# Side-chain swaps in a minibinder against a DUF5615 domain-containing protein

The target was a bacterial DUF5615 domain-containing protein.

Target sequence: MKLLFDENISSKLVKFILDDFPESSHIDYLKMQGTTDLNIWEYAKKYGYTIVSKDNDFRQRIFLFGPPPKVIWLSVGNGGTKVIKALLLKRTIEIKKFLEDPTEGLLVLER

Starting binder sequence: QRRFRSLTREEEERIAQVGARALARAVALGASEAEIARIIEVALDSGSEAIVKANPPAEARSRRGRRLIRRALRYILRLLLRALRRIRRRARAQ

Co-folded model of the target and the binder:
């Protein structure tokens, strides 16, 4: 049950969710800044990460290729780090159930 | 010319399958009609974006390109609405 945040989400979020999602990480911690979305996809698939993103590219990939990896797509508009943090903490139980179900591929989280 | 790259049937069906699973979870959690519509919307947008990305911009904007995109999205939508009806029937029976 580990999350991988892409570079468009603040890496400061990781520390706030580690109690619920141990081993979660960020593109910056993995030294993957500036890498392609394909490389992130394959890395997440190989190491069992669920991608957390607000970008359309990972949303598109999950529809076209299916899991793994799973994708949590954040529909937050202009919402910044505080909005994303609050959303993840509020929906922790929903996220855990999504991660536990091997048939799931996409979770859309809206503010 | 037949260079326009649309979705394969397998791709269309995979989009619908991923969408149907998301719909099933949303219904089980008591999601609003707006959230249900949002899941359908993002599935269709992902399909159209994939077709647009696979083609030169001029071809994607052409009359033929737009028609082929609409055909693919109509098929995906039909699958999603059929799945949604089935999901709601099962949820009411429980």
């Amino acid at each position: 049950m580990k999350l991988l945040f892409d570079e468009n989400i603040s890496s400061k979020l990781v520390k706030f969710i580690l109690d619920d999602f141990p081993e979660s990480s960020h593109i910056d911690y993995l030294k993957m800044q500036g890498t392609t979305d394909l490389n992130i996809w394959e890395y997440a698939k190989k190491y069992g990460y669920t991608i957390v993103s607000k970008d359309n590219d990972f949303r598109q990939r999950i529809f076209l290729f299916g899991p793994p990896p799973k994708v949590i797509w954040l529909s937050v508009g202009n919402g910044g780090t505080k909005v994303i943090k609050a959303l993840l903490l509020k929906r922790t139980i929903e996220i855990k159930k999504f991660l536990e179900d091997p048939t799931e591929g996409l979770l859309v989280l809206e503010r | 010319q037949r260079r326009f790259r649309s979705l394969t049937r397998e791709e269309e069906e995979r989009i619908a399958q991923v969408g149907a699973r998301a719909l099933a979870r949303a219904v089980a959690l008591g999601a609003s009609e707006a959230e249900i519509a949002r899941i359908i919307e993002v599935a269709l947008d992902s399909g159209s974006e994939a077709i647009v990305k696979a083609n030169p911009p001029a071809e994607a904007r052409s009359r033929r390109g737009r028609r082929l995109i609409r055909r693919a999205l109509r098929y995906i939508l039909r699958l999603l609405l059929r799945a949604l009806r089935r999901i709601r029937r099962r949820a009411r029976a429980q």

All structures and changes in binding were computed, not measured, and reflect how a structure prediction model judged each variant's interface.

## Trial 1: V18Y

Val18, on the binder's first helix, rested against the target's Phe63. With tyrosine there, the design was predicted to bind worse. The model could not place the variant reliably, but the ring may have been too large for the space. The starting design remained the template, the best so far and the basis for the next swap.

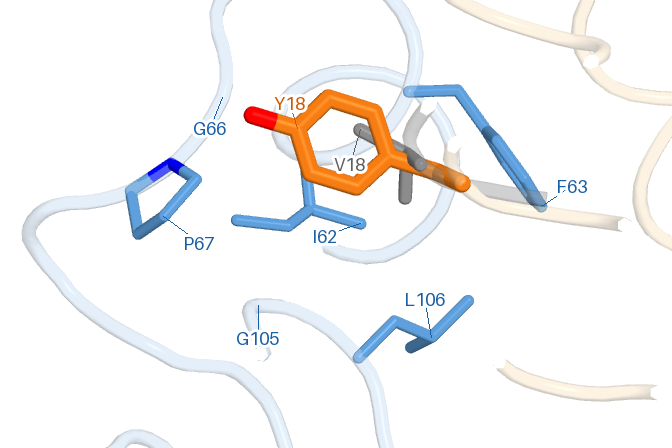
V18Y near the target's Ile62, Phe63 and Leu106, with the old side chain gray, the new one orange and target residues blue. Dashes in these pictures mark polar contacts in a single prediction; some don't hold up in repeat predictions, and the text doesn't count them.

## Trial 2: E49I

Glu49, on the binder's second helix, formed a salt bridge with the target's Arg59. Isoleucine was expected to reduce affinity sharply. No dependable pose emerged, though losing the charge that paired with Arg59 was a likely cause.

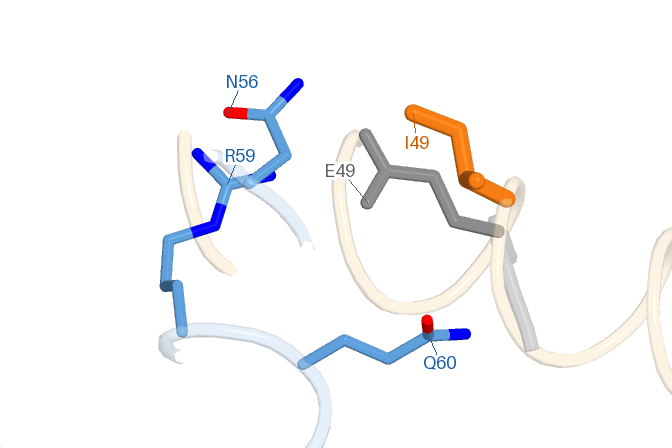
E49I, laid onto the template's pose, with the target's Asn56, Arg59 and Gln60.

## Trial 3: E35R

Glu35, also on the second helix, only grazed the target's Arg91 and Glu110. The arginine variant was predicted to bind far better and became the template. Arg35 formed a salt bridge with the target's Glu94, hydrogen-bonded to its Val108 backbone and lay against its Glu110, while binder Ser46 gained contact with target Gln60. The long, positive side chain apparently gained enough to outweigh having the target's Arg91 nearby.

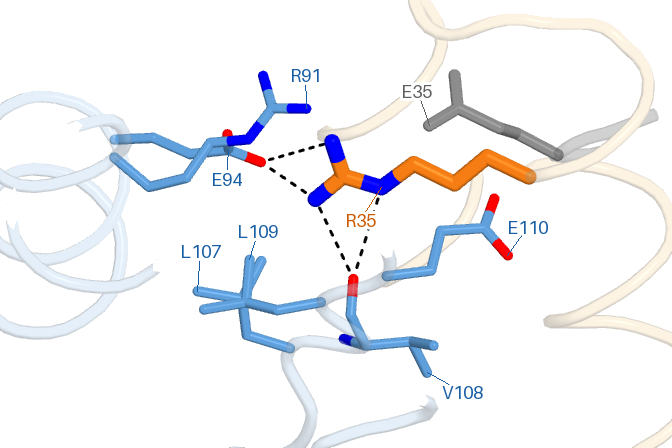
E35R among the target's Arg91, Glu94, Val108 and Glu110.

## Trial 4: R38Y+S46R

On the second helix, Arg38 touched the target's Trp73 and hydrogen-bonded to its Ser75, close to its like-charged Arg59. Binder Ser46 sat against target Gln60 and Phe63. Swapping both was predicted to be very harmful, and the binder's placement became uncertain. Lost bonding at position 38 or crowding at 46 could each have contributed.

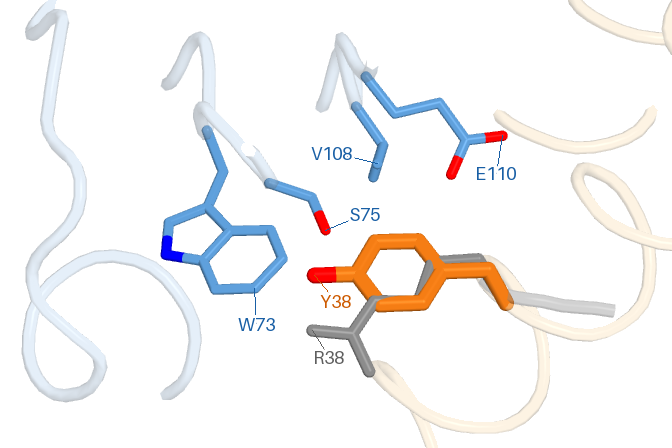
R38Y, laid onto the template's pose, with the target's Trp73, Ser75, Val108 and Glu110.

## Trial 5: A26L+A50I

Ala26, on the first helix, had no consistent target contact, while Ala50, on the second, touched the target's Leu64. Enlarging both made the design much less likely to bind, by the model. Added bulk may have disturbed the fit, but there was no trustworthy pose, and this trial alone could not separate the swaps.

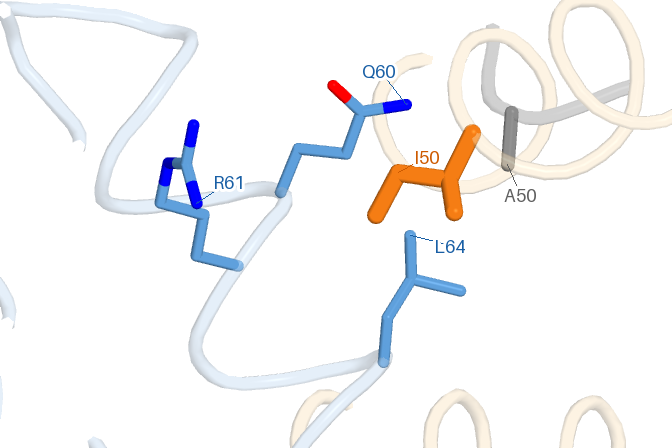
A50I, laid onto the template's pose, with the target's Gln60, Arg61 and Leu64.

## Trial 6: D45E

Asp45, on the second helix, scarcely reached the target's Arg59. Lengthening it to glutamate was expected to reduce affinity. Yet Glu45 formed a salt bridge with Arg59, and binder Ser46 gained a hydrogen bond to the same residue, so the contacts did not explain the result.

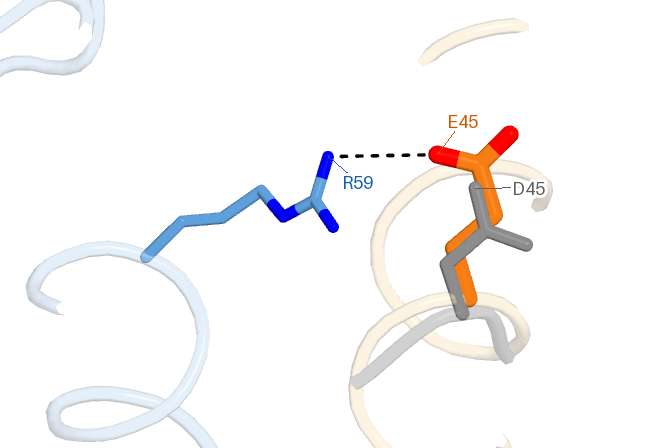
D45E beside the target's Arg59.

## Trial 7: R21N

Arg21, on the first helix, brushed the target's loop residues Thr103 and Glu104. Asparagine was predicted to be harmless but no help, so the template kept arginine. Asn21 hydrogen-bonded to the Thr103 backbone, while binder Glu49 lost its salt bridge with target Arg59. The gain and loss may have cancelled.

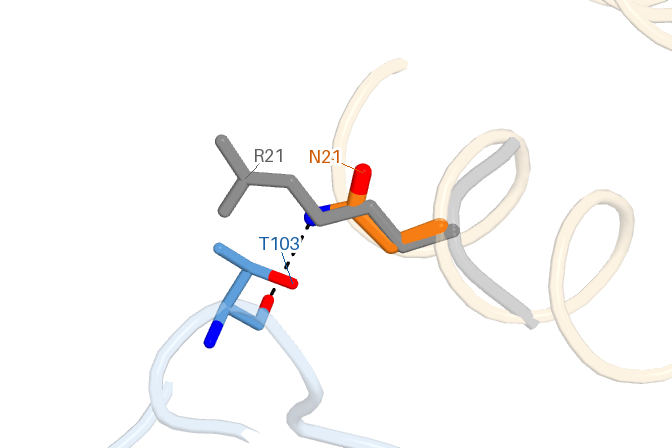
R21N beside the target's Thr103.

## Trial 8: S46W

The binder's small Ser46 was tucked against the target's Gln60 and Phe63. With tryptophan in its place, the design was predicted to bind far worse. The model found no convincing arrangement, probably because the second helix ran too close to the target here to admit a large ring.

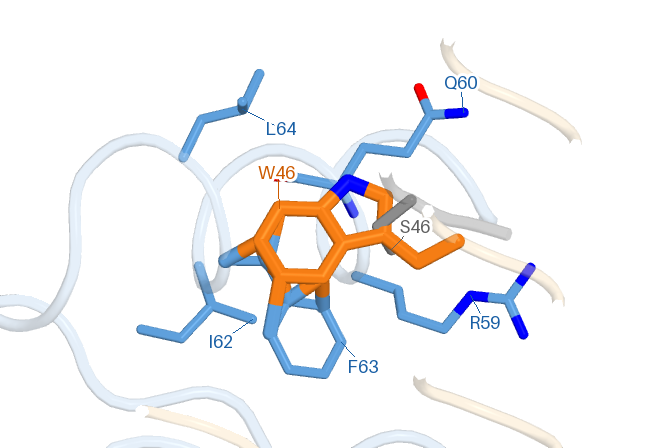
S46W with the target's Arg59, Gln60, Phe63 and Leu64.

## Trial 9: R35Q

The binder's Arg35 engaged the target's Glu94, Glu110 and Val108 backbone. Glutamine was expected to reduce affinity greatly. Gln35 made only glancing contact with target Arg91 and Glu110, as the original glutamate had, although binder Arg38 now leaned on Glu110. This suggested that arginine's reach and positive charge had mattered, beyond simply removing an acid.

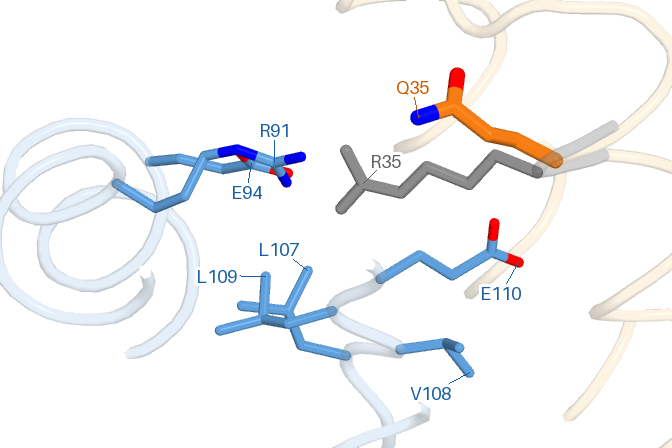
R35Q among the target's Arg91, Glu94, Val108 and Glu110.

## Trial 10: A50I

The binder's Ala50, touching the target's Leu64, was now swapped alone. Isoleucine was predicted to be helpful and joined Arg35 in the template. Ile50 contacted both Gln60 and Leu64 of the target, plausibly filling space that a methyl group left open. The loss in trial 5 therefore pointed to A26L, alone or in combination.

Elsewhere, the binder's Glu11 met target Leu64, and its Ser46 and Glu49 gained hydrogen bonds to target Arg59 and Gln60, respectively. Binder Ile15, Ile39 and Val42 gave up some packing.

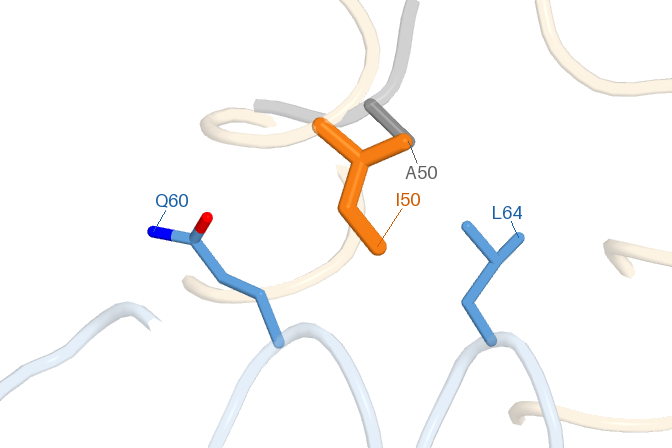
A50I beside the target's Gln60 and Leu64.

## Trial 11: I50Y+K53S

Binder Ile50 covered the target's Gln60 and Leu64, and Lys53, a turn further along the second helix, made a salt bridge with target Asp57 and a hydrogen bond to Gln60. The double swap was much less likely to bind, by the model. Tyr50 retained only Leu64, and Ser53 had no lasting contact. These losses, which could not be weighed separately, presumably exceeded binder Val42's new contacts with target Arg59 and Trp73.

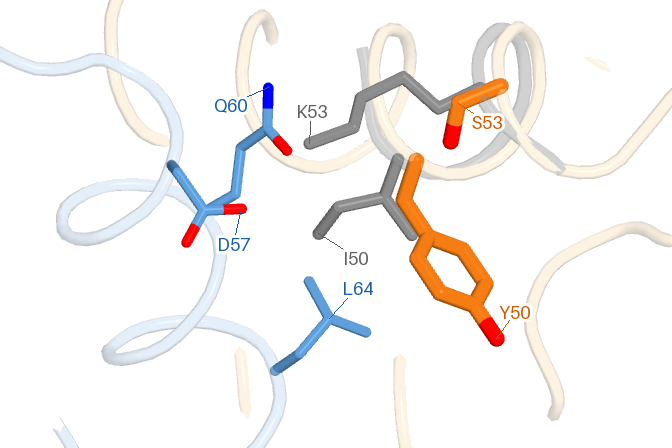
I50Y+K53S with the target's Asp57, Gln60 and Leu64.

## Trial 12: E11L

Glu11, on the first helix, lay against the target's Leu64. The leucine variant was predicted to bind worse. Leu11 touched the same residue, the second helix picked up contacts, and binder Arg21 stopped packing against target Thr103. These mixed shifts offered no clear explanation.

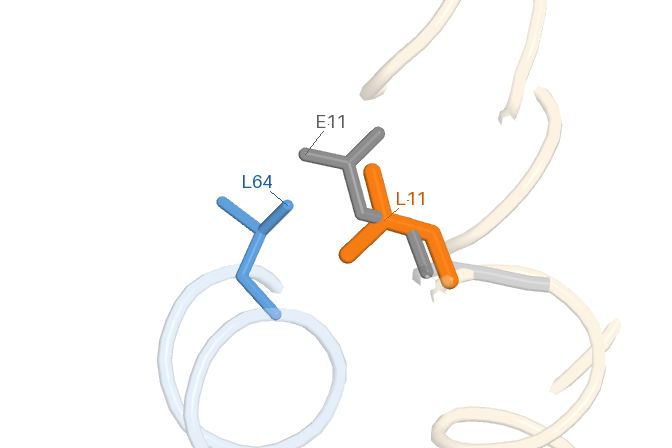
E11L beside the target's Leu64.

## Trial 13: S46D

In this template, binder Ser46 hydrogen-bonded to the target's Arg59 and touched its Phe63. Aspartate was predicted to be very harmful and left the pose unresolved. Even with Arg59 nearby, burying a carboxylate beside an aromatic ring was probably too costly.

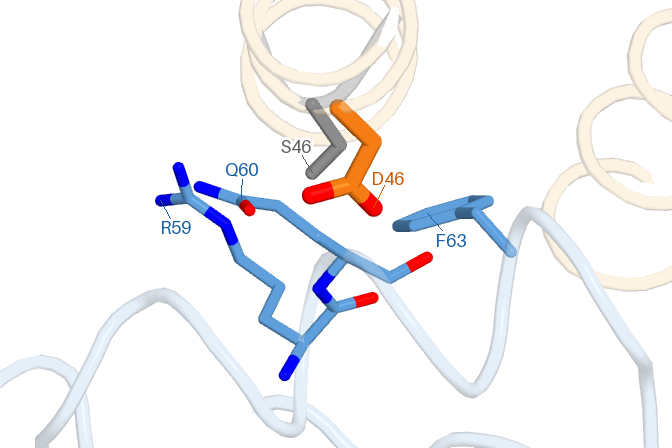
S46D, laid onto the template's pose, with the target's Arg59, Gln60 and Phe63.

## Trial 14: R14W+L29D

On the first helix, Arg14 lay across the target's Leu64 and Phe65 and hydrogen-bonded to the Leu64 backbone, while binder Leu29 touched target Glu94. Together, the swaps were expected to reduce affinity severely. Trp14 instead bonded to the target's Phe63 backbone and met its Gly66, and Asp29 put a negative charge against Glu94. Binder Glu11 and Glu49 also lost contacts. Charge repulsion, the altered hold at position 14, or both could have been responsible.

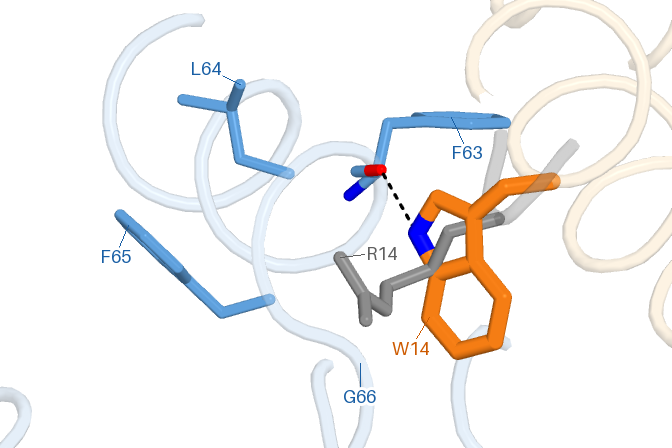
R14W with the target's Phe63, Leu64, Phe65 and Gly66.

## Trial 15: V18W+R21H

The binder's Val18 touched target Phe63, and its Arg21 packed against and hydrogen-bonded to target Thr103. This pair of swaps was predicted to be harmful. Trp18 reached the target's Phe63, Leu106 and Val108 and bonded to the Leu106 backbone, but His21 hardly met Thr103. Binder Arg25 and Leu29 lost packing, and Arg35 lost its salt bridge to target Glu94. Accommodating the ring may have cost contacts further along, although neither swap was tested alone.

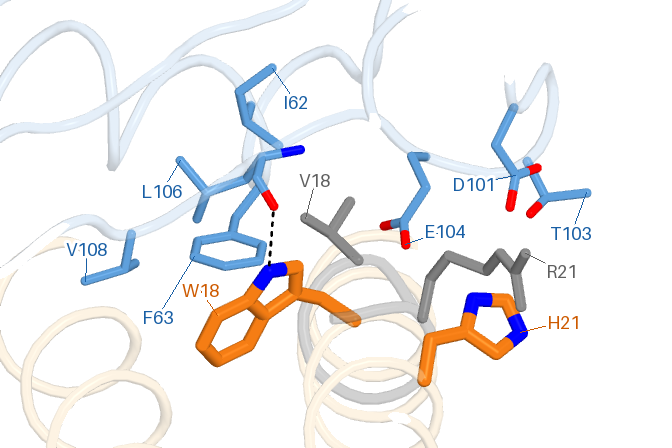
V18W+R21H with the target's Phe63, Thr103, Leu106 and Val108.

## Trial 16: R14W+V42L

Binder Arg14 held the target's Leu64 and Phe65, while Val42, on the second helix, sat against target Arg59 and Phe63. By the model, replacing both made binding far less likely. No reliable complex was available to inspect. Both trials containing R14W had fared badly, casting suspicion on it, but crowding by Leu42 was also possible.

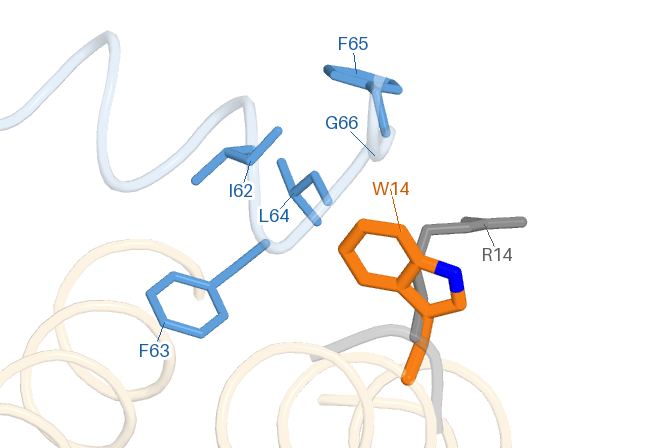
R14W near the target's Ile62, Phe63, Leu64, Phe65 and Gly66.

## Trial 17: E11W

The binder's Glu11 had the target's Leu64 as its partner. With tryptophan there, the design was predicted to bind far worse and could not be positioned with confidence. Taken with E11L, this hinted that the position suited a polar side chain better than a hydrophobic one, especially a bulky one.

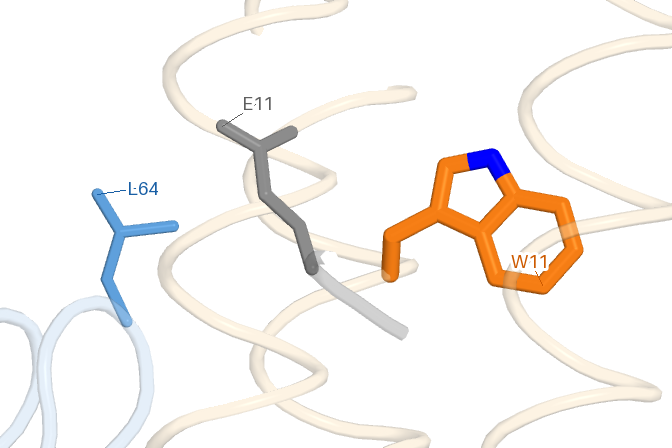
E11W, laid onto the template's pose, beside the target's Leu64.

## Trial 18: D45E+S46T

Binder Asp45 skimmed the target's Arg59, while its neighbour Ser46 hydrogen-bonded to that arginine and touched target Phe63. The pair was expected to leave affinity about unchanged and was not kept. Glu45 made no stable contact. Thr46 preserved serine's interactions and added packing against target Gln60, which binder Glu49 lost. Threonine probably fitted because it is also small and uncharged and carries a hydroxyl.

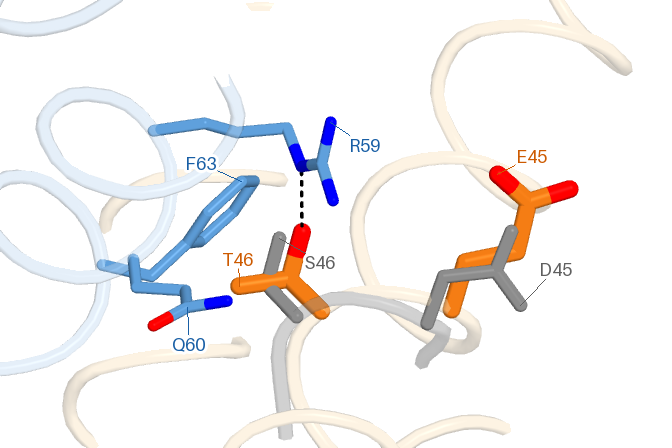
D45E+S46T with the target's Arg59, Gln60 and Phe63.

## Trial 19: D45E+L77R

Binder Asp45 was in marginal contact with the target's Arg59, and Leu77, on the binder's fourth helix, had no regular target partner. This combination was predicted to bind better, and both swaps entered the template. Glu45 still only grazed Arg59, and Arg77 made no persistent target contact, so the contacts did not account for the gain. An indirect effect of Arg77 was conceivable, since D45E had not helped in earlier trials, but L77R was never tested alone.

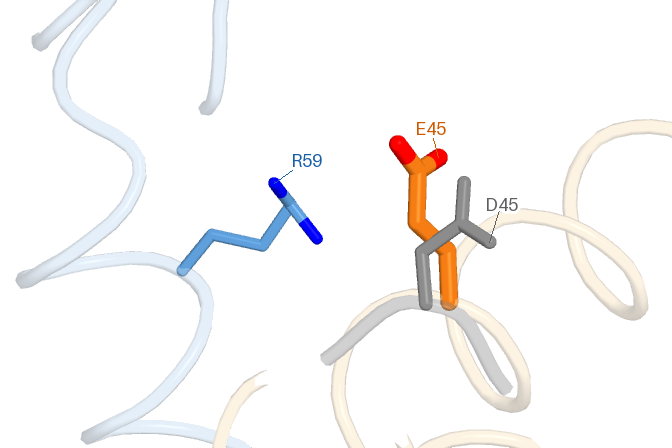
D45E next to the target's Arg59.

## The final design: E35R+D45E+A50I+L77R

The trial 19 variant was the best overall. It was predicted to bind far better than the start, with a confidently modelled interface.

Final binder sequence: QRRFRSLTREEEERIAQVGARALARAVALGASEARIARIIEVALESGSEIIVKANPPAEARSRRGRRLIRRALRYIRRLLLRALRRIRRRARAQ

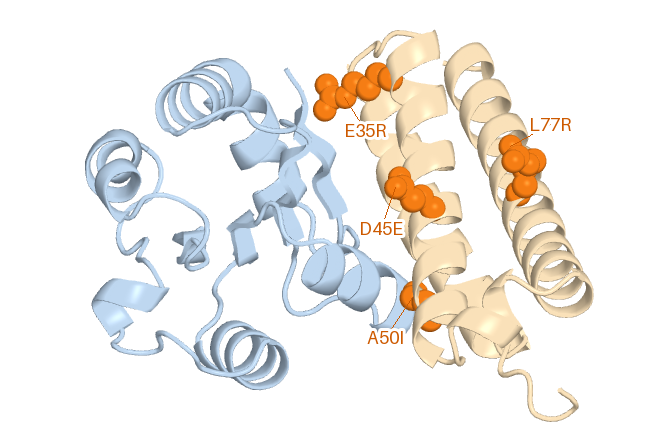
The whole final complex, with the target pale blue, the binder pale orange and side chains that differ from the start as orange spheres.

## What this target wants from a binder

The predictions favored modestly sized hydrophobic side chains around the target's Phe63 and Leu64. Binder Ile15, Val18, Val42 and Ala43 surrounded Phe63, and isoleucine served better than alanine at position 50, against target Gln60 and Leu64. Binder position 46 suited a small hydroxyl side chain, either serine or, alongside D45E, threonine.

Around that patch, they favored long, charged side chains. The clearest cases were binder Arg35, reaching the target's Glu94 and Val108 backbone, and binder Glu49, paired with target Arg59. The binder also kept Arg14 on the target's Leu64 and Phe65, Arg38 on its Ser75 and Glu110, and Lys53 on its Asp57, though these were changed only in double swaps. Binder Arg25, paired with target Glu104, was never varied.

The predictions argued against large rings at binder positions 11, 18 and 46, leucine at 11, aspartate at 46, and removing the charge at 35 or 49. Tryptophan at 14, leucine at 26 and aspartate at 29 were suspect on less direct evidence. New contacts alone were a poor guide, since several variants gained them and were still predicted to bind worse.